# Substitutions in a minibinder against NusG

The target is the bacterial transcription termination/antitermination protein NusG.

Target sequence: MAEKEKKDESASDLKWYVVQTFTGWENRVKTNIEHVLLREGLAHKLGRVYIPQKRYIDTKGGKKRELMRNVMPGYVFILMEPDEEVFALVQKIQGVSTFLGEDGKPTAIPLNEIQSILELGEERGERPKAAINFHVGDQVKVVEGPFQNFVATIEQIDEERGRLKVAVSIFGRETSVELDVTQVEAV

Starting minibinder sequence: ELERRRRKFRRLKRFFYRRFRNLRRFFRDFMNNSDDDGDREKVARLFQRIMRQEERNFNRFIRRFEFDDDDFEEDEDEFIEEFEEEEDA

Computed backbone of the complex, before any changes:
């Protein structure tokens, strides 16, 4: 049942990186990263592209709308496998300056250093409920990322981290990828 | 030629200073709003990595143009305001 060595290696292969972009290009860079990696058949190596945003309520007209503000202009966070081909492709994208790194190499950021920044956009606590409602074997629709609109089957659930390992059919091949519970919805 | 190079240098220096200011503002605001000392320490390590990279990028830029940073520190506030206008363009 649990090929523990195989699962542990797959679960630990995704790491967070910081990409410096031109200020104001963050959304374009996010979309292009997702598009380029899907086009090149590497979308399974991309977990998430995150633009640090903070929610606030615009009270003009009586609390009518919730707005998102980019709080770290010129920076995009990317969850991906450390893969030289992926690094090279991302660096070629228009609007990308470089990866955060030392001695010219991208530096992976420990999850515990970025966790609180990721939570700025998720203050409603919806992640834990979404994870509770899913079971292994369930089908879900991917709503964010390079696999957007794909239907996937849940293989594993990491409730503590809010991560799902899912099987997605890509170009006729079934591929196991790790997604955040917020990147899927029940079919 | 020299005047054009000097204007390009000032523009790029303003770009770097605005990035420094935005990063410091974000991390200061995050630190002030966080109640968990553990979270603050972890995010502070990330901030230090980011600031070291920005400082390295800036130092390479300065060496390329052979200007002393001190020549432009006195205009820093005016310089930052000009970057805000350029960022909108």
């Amino acid at each position: 049942m649990a090929e523990k060595e195989k699962k542990d290696e797959s679960a630990s292969d995704l790491k967070w990186y910081v990409v410096q972009t031109f200020t104001g290009w963050e959304n374009r860079v996010k979309t292009n990263i997702e598009h380029v990696l899907l086009r090149e058949g590497l979308a399974h190596k991309l977990g998430r592209v995150y633009i640090p945003q903070k929610r606030y309520i615009d009270t003009k007209g009586g609390k009518k709308r919730e707005l998102m503000r980019n709080v770290m202009p010129g920076y995009v966070f990317i969850l991906m496998e450390p893969d030289e081909e992926v690094f090279a492709l991302v660096q070629k994208i228009q609007g990308v300056s470089t990866f955060l790194g030392e001695d010219g190499k991208p530096t992976a950021i420990p999850l515990n250093e970025i966790q609180s920044i990721l939570e700025l956009g998720e203050e409603r606590g919806e992640r834990p409920k979404a994870a509770i409602n899913f079971h292994v074997g369930d089908q879900v629709k991917v709503v964010e990322g390079p696999f957007q609109n794909f239907v996937a089957t849940i293989e594993q659930i990491d409730e503590e981290r809010g991560r799902l390992k899912v099987a997605v059919s890509i170009f006729g091949r079934e591929t196991s990828v790790e997604l955040d519970v917020t990147q899927v919805e029940a079919v | 030629e020299l005047e054009r190079r000097r204007r390009k240098f000032r523009r790029l220096k303003r770009f770097f200073y605005r990035r420094f200011r935005n990063l410091r503002r974000f991390f200061r605001d995050f630190m002030n709003n966080s109640d968990d000392d553990g979270d603050r320490e972890k995010v502070a390590r990330l901030f230090q990595r980011i600031m070291r990279q920005e400082e390295r990028n800036f130092n390479r830029f300065i060496r390329r143009f052979e200007f002393d940073d001190d020549d432009f520190e006195e205009d820093e506030d005016e310089f930052i305001e000009e970057f805000e206008e350029e960022e909108d363009a």

All structures and changes in binding described here are computational predictions, not experimental observations.

## Round 1: I50->Y

I50->Y, in the binder's second helix, is predicted to destabilize the complex severely relative to the parent, meaning the best design so far. The isoleucine rests against target Y75 and L100, whereas the tyrosine variant cannot be placed reliably on the target. A large ring with a polar hydroxyl may simply not fit this hydrophobic spot. The starting design remains the parent.

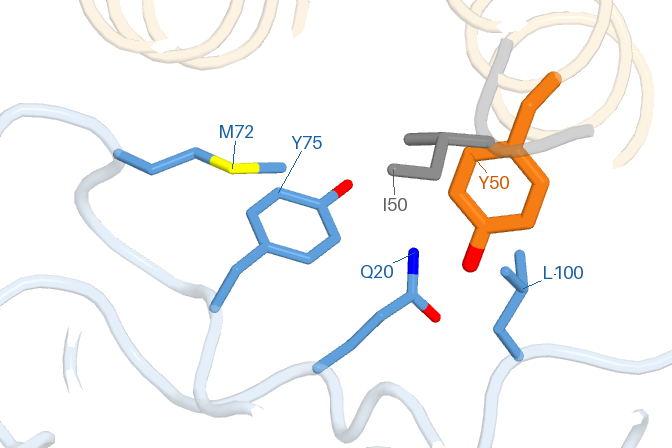
I50->Y overlaid on the parent's pose near target Q20, M72, Y75 and L100, with the old side chain gray, the new one orange and target residues blue. These views use one predicted model apiece and draw its polar contacts as dashes; the text follows the consensus of the predictions, so the two can differ.

## Round 2: L23->E

A large predicted destabilization follows L23->E in the binder's first helix. The leucine lies against the ring of target Y75, and with glutamate the model finds no dependable binding arrangement. Burying a carboxylate means stripping away its water, a cost that an aromatic face would do little to repay. L23 stays.

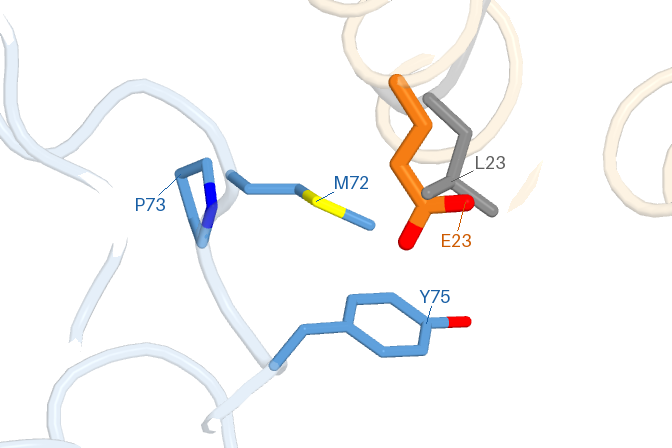
L23->E overlaid on the parent's pose, with target M72, P73 and Y75.

## Round 3: I50->L

I50->L is predicted to stabilize the complex greatly. Leucine touches the same target residues as isoleucine, Y75 and L100, so the contacts alone do not explain the gain. The two side chains are equal in size, but leucine branches farther from the backbone and is generally more comfortable in a helix. Together with the tyrosine result, this suggests a site that is sensitive to shape as well as hydrophobicity. The L50 variant becomes the parent.

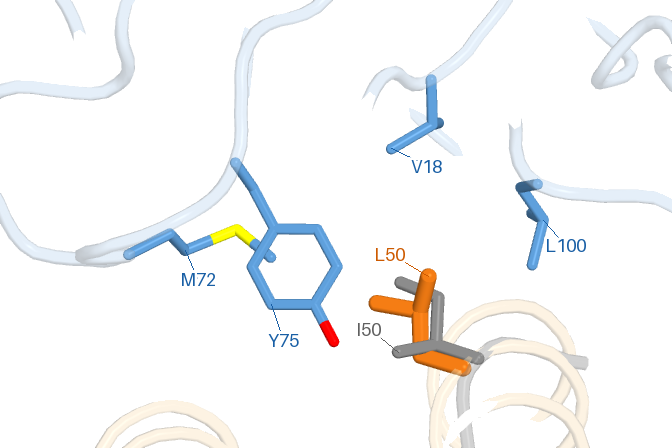
I50->L beside target V18, M72, Y75 and L100.

## Round 4: L23->S

With L23->S, the complex is predicted to be far less stable. As with glutamate, no trustworthy bound structure emerges. Serine is uncharged, so charge cannot be the whole problem at this position; more likely, both replacements lack the nonpolar surface that leucine offers target Y75. The substitution is dropped.

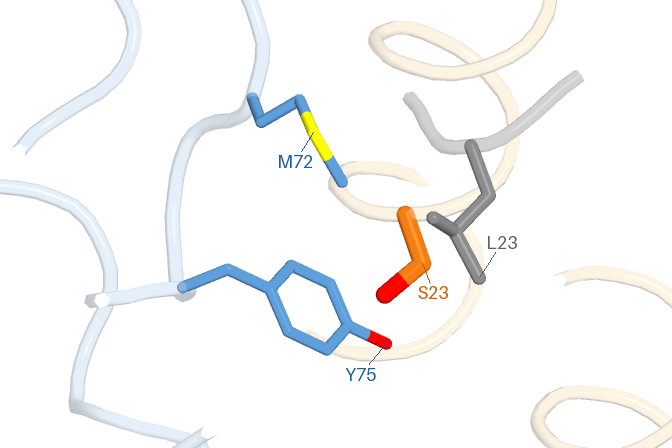
L23->S overlaid on the parent's pose, with target M72 and Y75.

## Round 5: A89->R

A89->R leaves the predicted stability essentially unchanged. This is the binder's last residue, in a loop, and neither alanine nor arginine makes lasting contact with the target. The added positive charge appears to have no target partner, and the parent is kept.

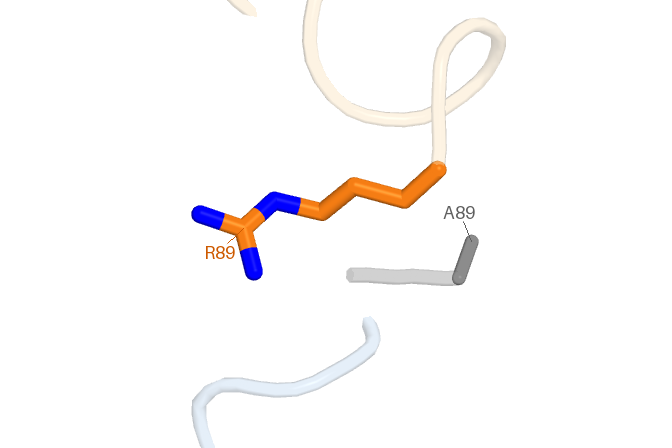
A89->R with the old binder overlaid on the new pose and no target residue near enough to draw.

## Round 6: R19->K

R19->K, in the first helix, is predicted to destabilize the complex. The arginine hydrogen-bonds to the backbone of target T21 and G74, while lysine only grazes those residues and target Q20 and Y75. Elsewhere, binder V43, R45 and L46 gain contacts with target I117, E113 and I114, respectively, and binder K42 loses its contact with E113.

The charge is preserved, so geometry is the likely issue. Arginine's broad guanidinium group can donate hydrogen bonds to separate carbonyls, which lysine's compact amino group does less readily. R19 is retained.

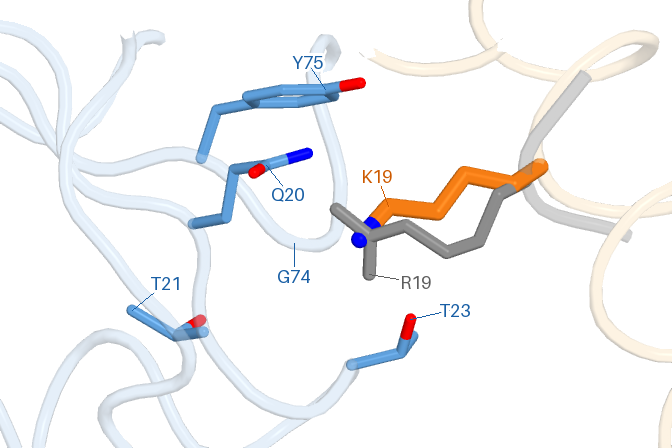
R19->K among target Q20, T21, T23, G74 and Y75.

## Round 7: F26->V + K42->A

Together, F26->V + K42->A are predicted to destabilize the complex. In the first helix, binder F26 spans target V71, M72 and I117, but valine reaches only M72. In the second, alanine at 42 keeps the lysine's contacts with target N112 and E113. Binder L46 picks up target E113 and I114, while binder R19 loses its hydrogen bond to the target T21 backbone.

Reduced hydrophobic coverage at 26 is a plausible cause, although the two substitutions cannot be separated here. The pair is not adopted.

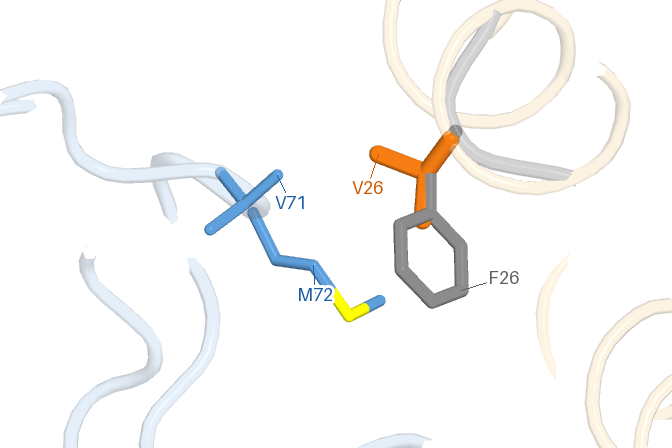
F26->V near target V71 and M72, with the old binder overlaid on the new pose.

## Round 8: A89->E

No appreciable change in stability is predicted for A89->E. Glutamate at the binder's C-terminus forms no persistent contact with the target. A contact appears between binder V43 and target I117, without evident benefit. Negative charge seems to matter here as little as positive charge, and the parent stands.

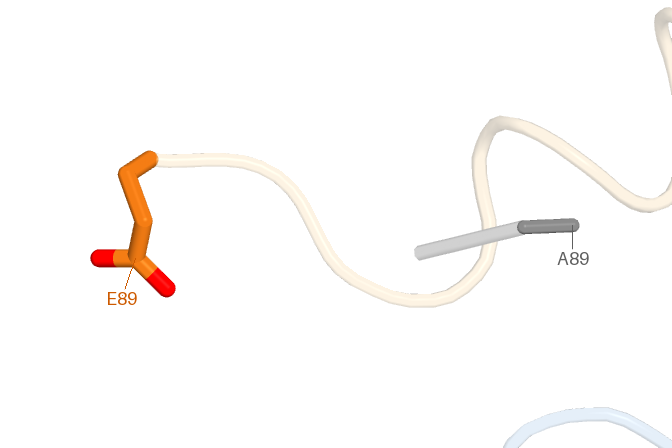
A89->E with the old binder overlaid on the new pose and no target residue within drawing range.

## Round 9: F26->L + Q53->L

The combination F26->L + Q53->L is predicted to destabilize the complex sharply. The variant has no reliable placement, so only the parent's contacts can guide us. Binder F26 covers target V71, M72 and I117, and binder Q53, in the second helix, lies against target L100 while hydrogen-bonding to the G101 backbone.

Leucine offers less surface than phenylalanine and cannot make glutamine's side-chain hydrogen bond. Either loss, or both, could be responsible. Neither substitution is kept.

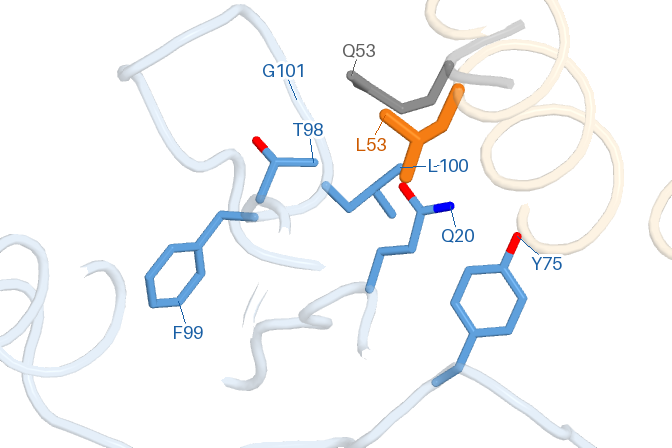
Q53->L near target Q20, Y75, T98, F99, L100 and G101.

## Round 10: A89->K

A89->K is predicted to be about neutral for the complex. Like the alanine, lysine has no sustained contact with the target, and binder V43 again meets target I117. Arginine, glutamate and lysine all behave alike here, as expected for a terminus outside the interface. A89 remains.

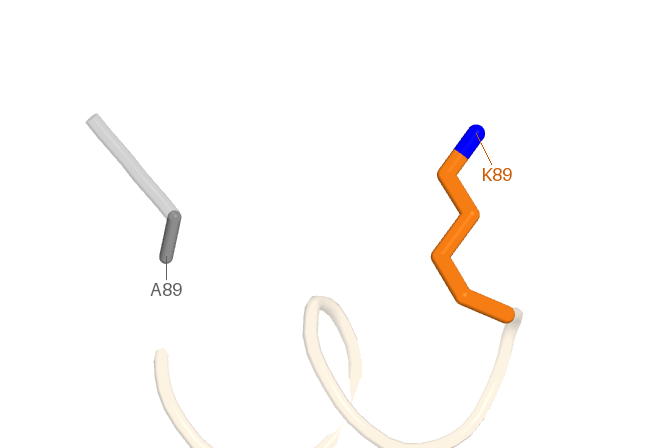
A89->K with the old binder overlaid on the new pose and no target residue close enough to show.

## Round 11: L46->N

Predicted stability falls steeply with L46->N. In the parent, this second-helix leucine sits against target I109; with asparagine, the model cannot settle on a bound structure. Asparagine has a similar branched outline, but its amide needs hydrogen-bond partners that an isoleucine side chain cannot supply. It also favors helices less, which may add to the cost. L46 stays.

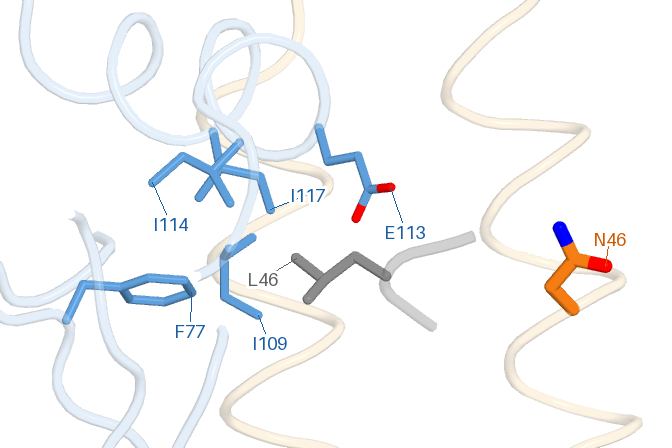
L46->N overlaid on the parent's pose, with target F77, I109, E113, I114 and I117.

## Round 12: L23->K + E82->I

L23->K + E82->I is predicted to destabilize the complex greatly. Lysine at 23 gives up the contact with target Y75 and hydrogen-bonds to the target P73 backbone instead. Isoleucine at 82, in a binder loop that had no regular target contact, touches target F22.

The binder also shifts on the target. Its F30 gains target V71, and its V43 and L46 gain target I117, but its F26 loses I117 and its R19 loses both backbone hydrogen bonds, to target T21 and G74. The earlier results at 23 make lysine the likelier cause, though this pair does not isolate it. The parent is unchanged.

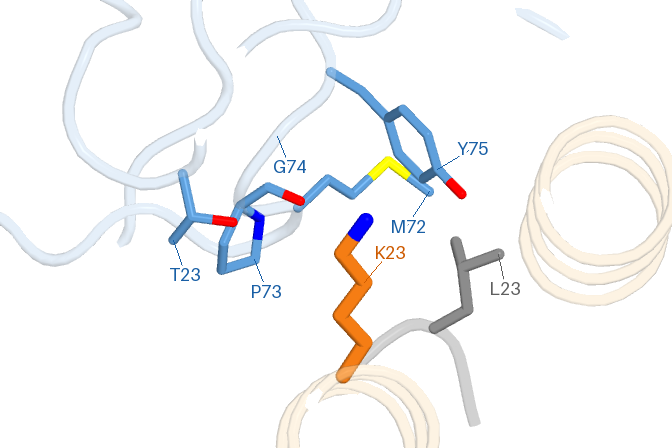
L23->K near target T23, M72, P73, G74 and Y75.

## Round 13: E82->T

For E82->T, the model predicts much the same stability as for the parent. Unlike glutamate, threonine touches target F22. Binder F79 also reaches F22, and binder E86 meets target T23. These contacts may be too peripheral to matter, or ordering the loop may cost as much as they provide. The substitution is not carried forward.

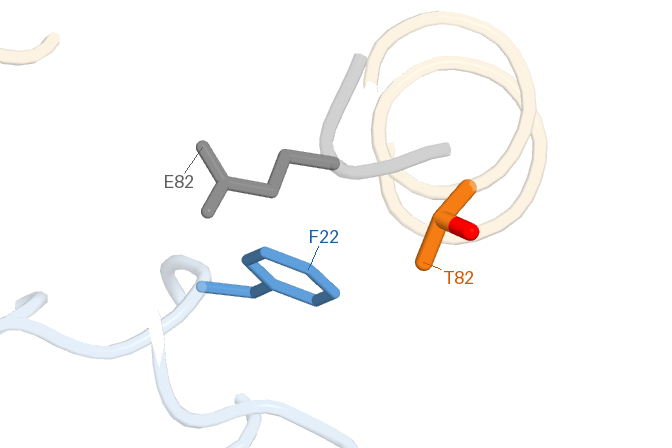
E82->T beside target F22, with the old binder overlaid on the new pose.

## Round 14: V43->Y

V43->Y, in the second helix, is predicted to destabilize the complex heavily. The valine only brushes target E113 and S116, yet the tyrosine variant yields no credible bound structure. A light contact need not mean spare room: a bulky ring facing this target helix could hold the two proteins apart. V43 is kept.

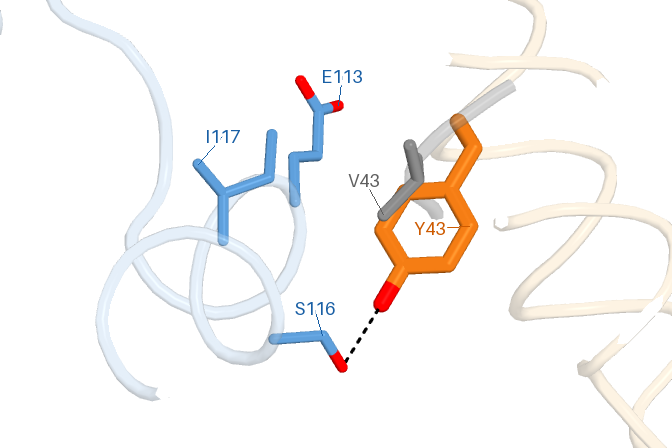
V43->Y next to target E113, S116 and I117.

## Round 15: D39->Q + K42->A

D39->Q + K42->A, both in the second helix, are together predicted to stabilize the complex. Glutamine at 39 preserves the aspartate's hydrogen bond to target S116, using a longer, neutral side chain. Alanine at 42 only skims target N112 and E113, against which the lysine rested, and binder R45 gains a close contact with E113.

Removing a negative charge near target E113, relieving crowding or favoring the binder's helix could each contribute. Neither substitution is tested alone, so the credit belongs to the pair. The result does show that A42, also present in round 7, can be accommodated. Both substitutions enter the parent.

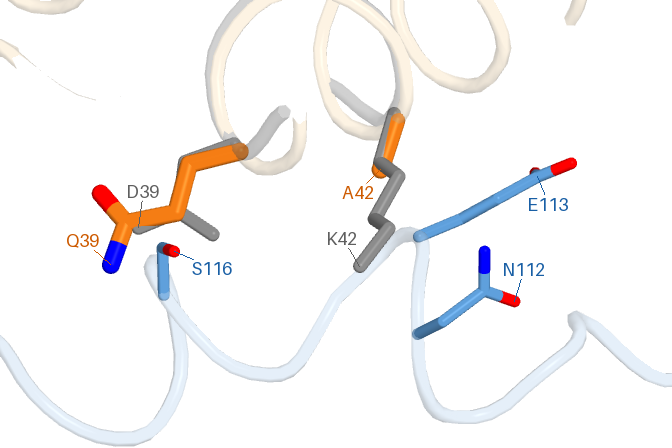
D39->Q + K42->A facing target N112, E113 and S116.

## Round 16: L23->N

A much less stable complex is predicted for L23->N. Asparagine still lies against target Y75, and binder Q39 and E54 add close contacts with target S116 and Y75, respectively. However, binder R19 loses its hydrogen bond to the target G74 backbone.

Touching Y75 is evidently not enough. Glutamate, serine, lysine and asparagine all bring polar groups to position 23, and their shared outcome suggests that it needs a nonpolar side chain. The parent keeps L23.

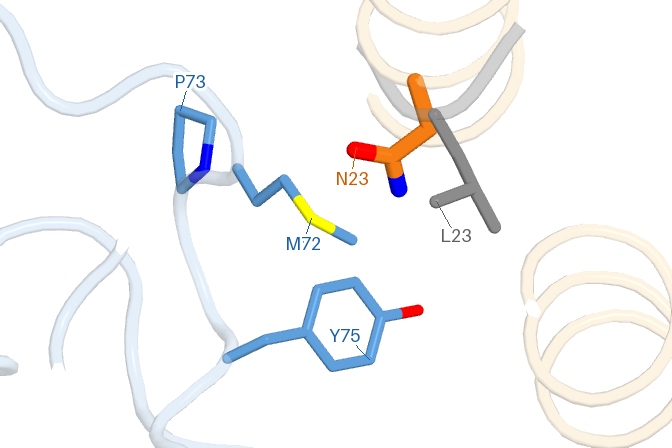
L23->N beside target M72, P73 and Y75.

## Round 17: F15->Y

F15->Y, in the first helix, is predicted to stabilize the complex. The phenylalanine has no consistent target contact, whereas tyrosine rests against target T23 and hydrogen-bonds to its backbone. Binder R19 also gains a hydrogen bond to T23, while binder L46 loses a contact with target F77.

The only chemical addition is a hydroxyl, which probably anchors the ring to this target loop and extends the polar network around R19. Y15 is carried forward.

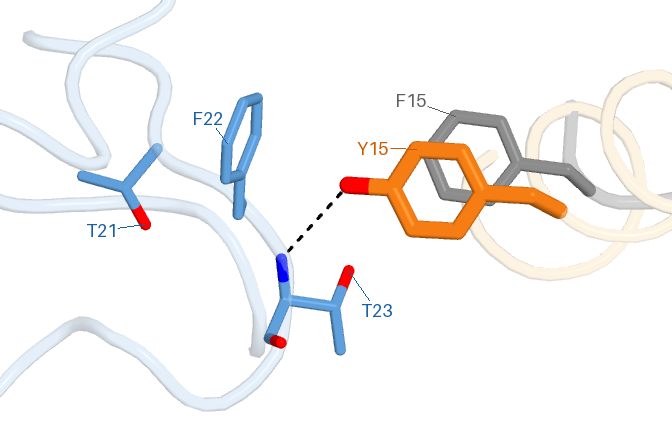
F15->Y beside target T21, F22 and T23.

## The final design

The best design overall carries F15->Y + D39->Q + K42->A + I50->L. It is predicted to form a far more stable complex than the starting design, and its interface is modelled with confidence.

Final sequence: ELERRRRKFRRLKRYFYRRFRNLRRFFRDFMNNSDDDGQREAVARLFQRLMRQEERNFNRFIRRFEFDDDDFEEDEDEFIEEFEEEEDA

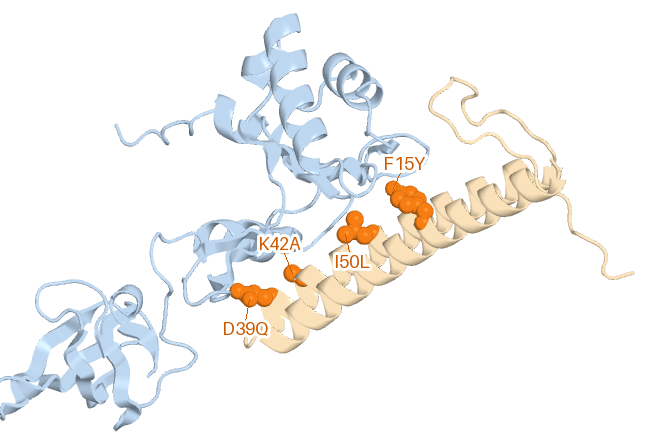
The whole final complex, with the target pale blue, the binder pale orange and side chains that differ from the start as orange spheres.

## What NusG wants from a binder

The predictions favor a hydrophobic center built from two binder helices. Binder L23 and L50 meet target Y75, L50 also meets target L100, and binder L46 covers target I109. Leucine is the preferred side chain among those tried at all three positions. Binder F26 spans target V71, M72, I117 and L120, and its ring looks worth keeping, although smaller residues are tested only in pairs.

Around this center, the predictions favor well-placed hydrogen bonds. Tyrosine at binder position 15 and arginine at 19 engage target T21, T23 and G74. Binder Q53 and R56 bond to the backbone at target G101, and binder E54 to target Q20 and Y75. Binder R45 and R49 form salt bridges with target E113, though these and the bonds from Q53, E54 and R56 are not tested individually. Nearby, the neutral pair Q39 and A42 is favored over aspartate and lysine.

The predictions argue against polar side chains at binder positions 23 and 46, tyrosine at 43 or 50, and lysine in place of R19. Substitutions at 82 and 89 show no predicted benefit, even when they add contacts.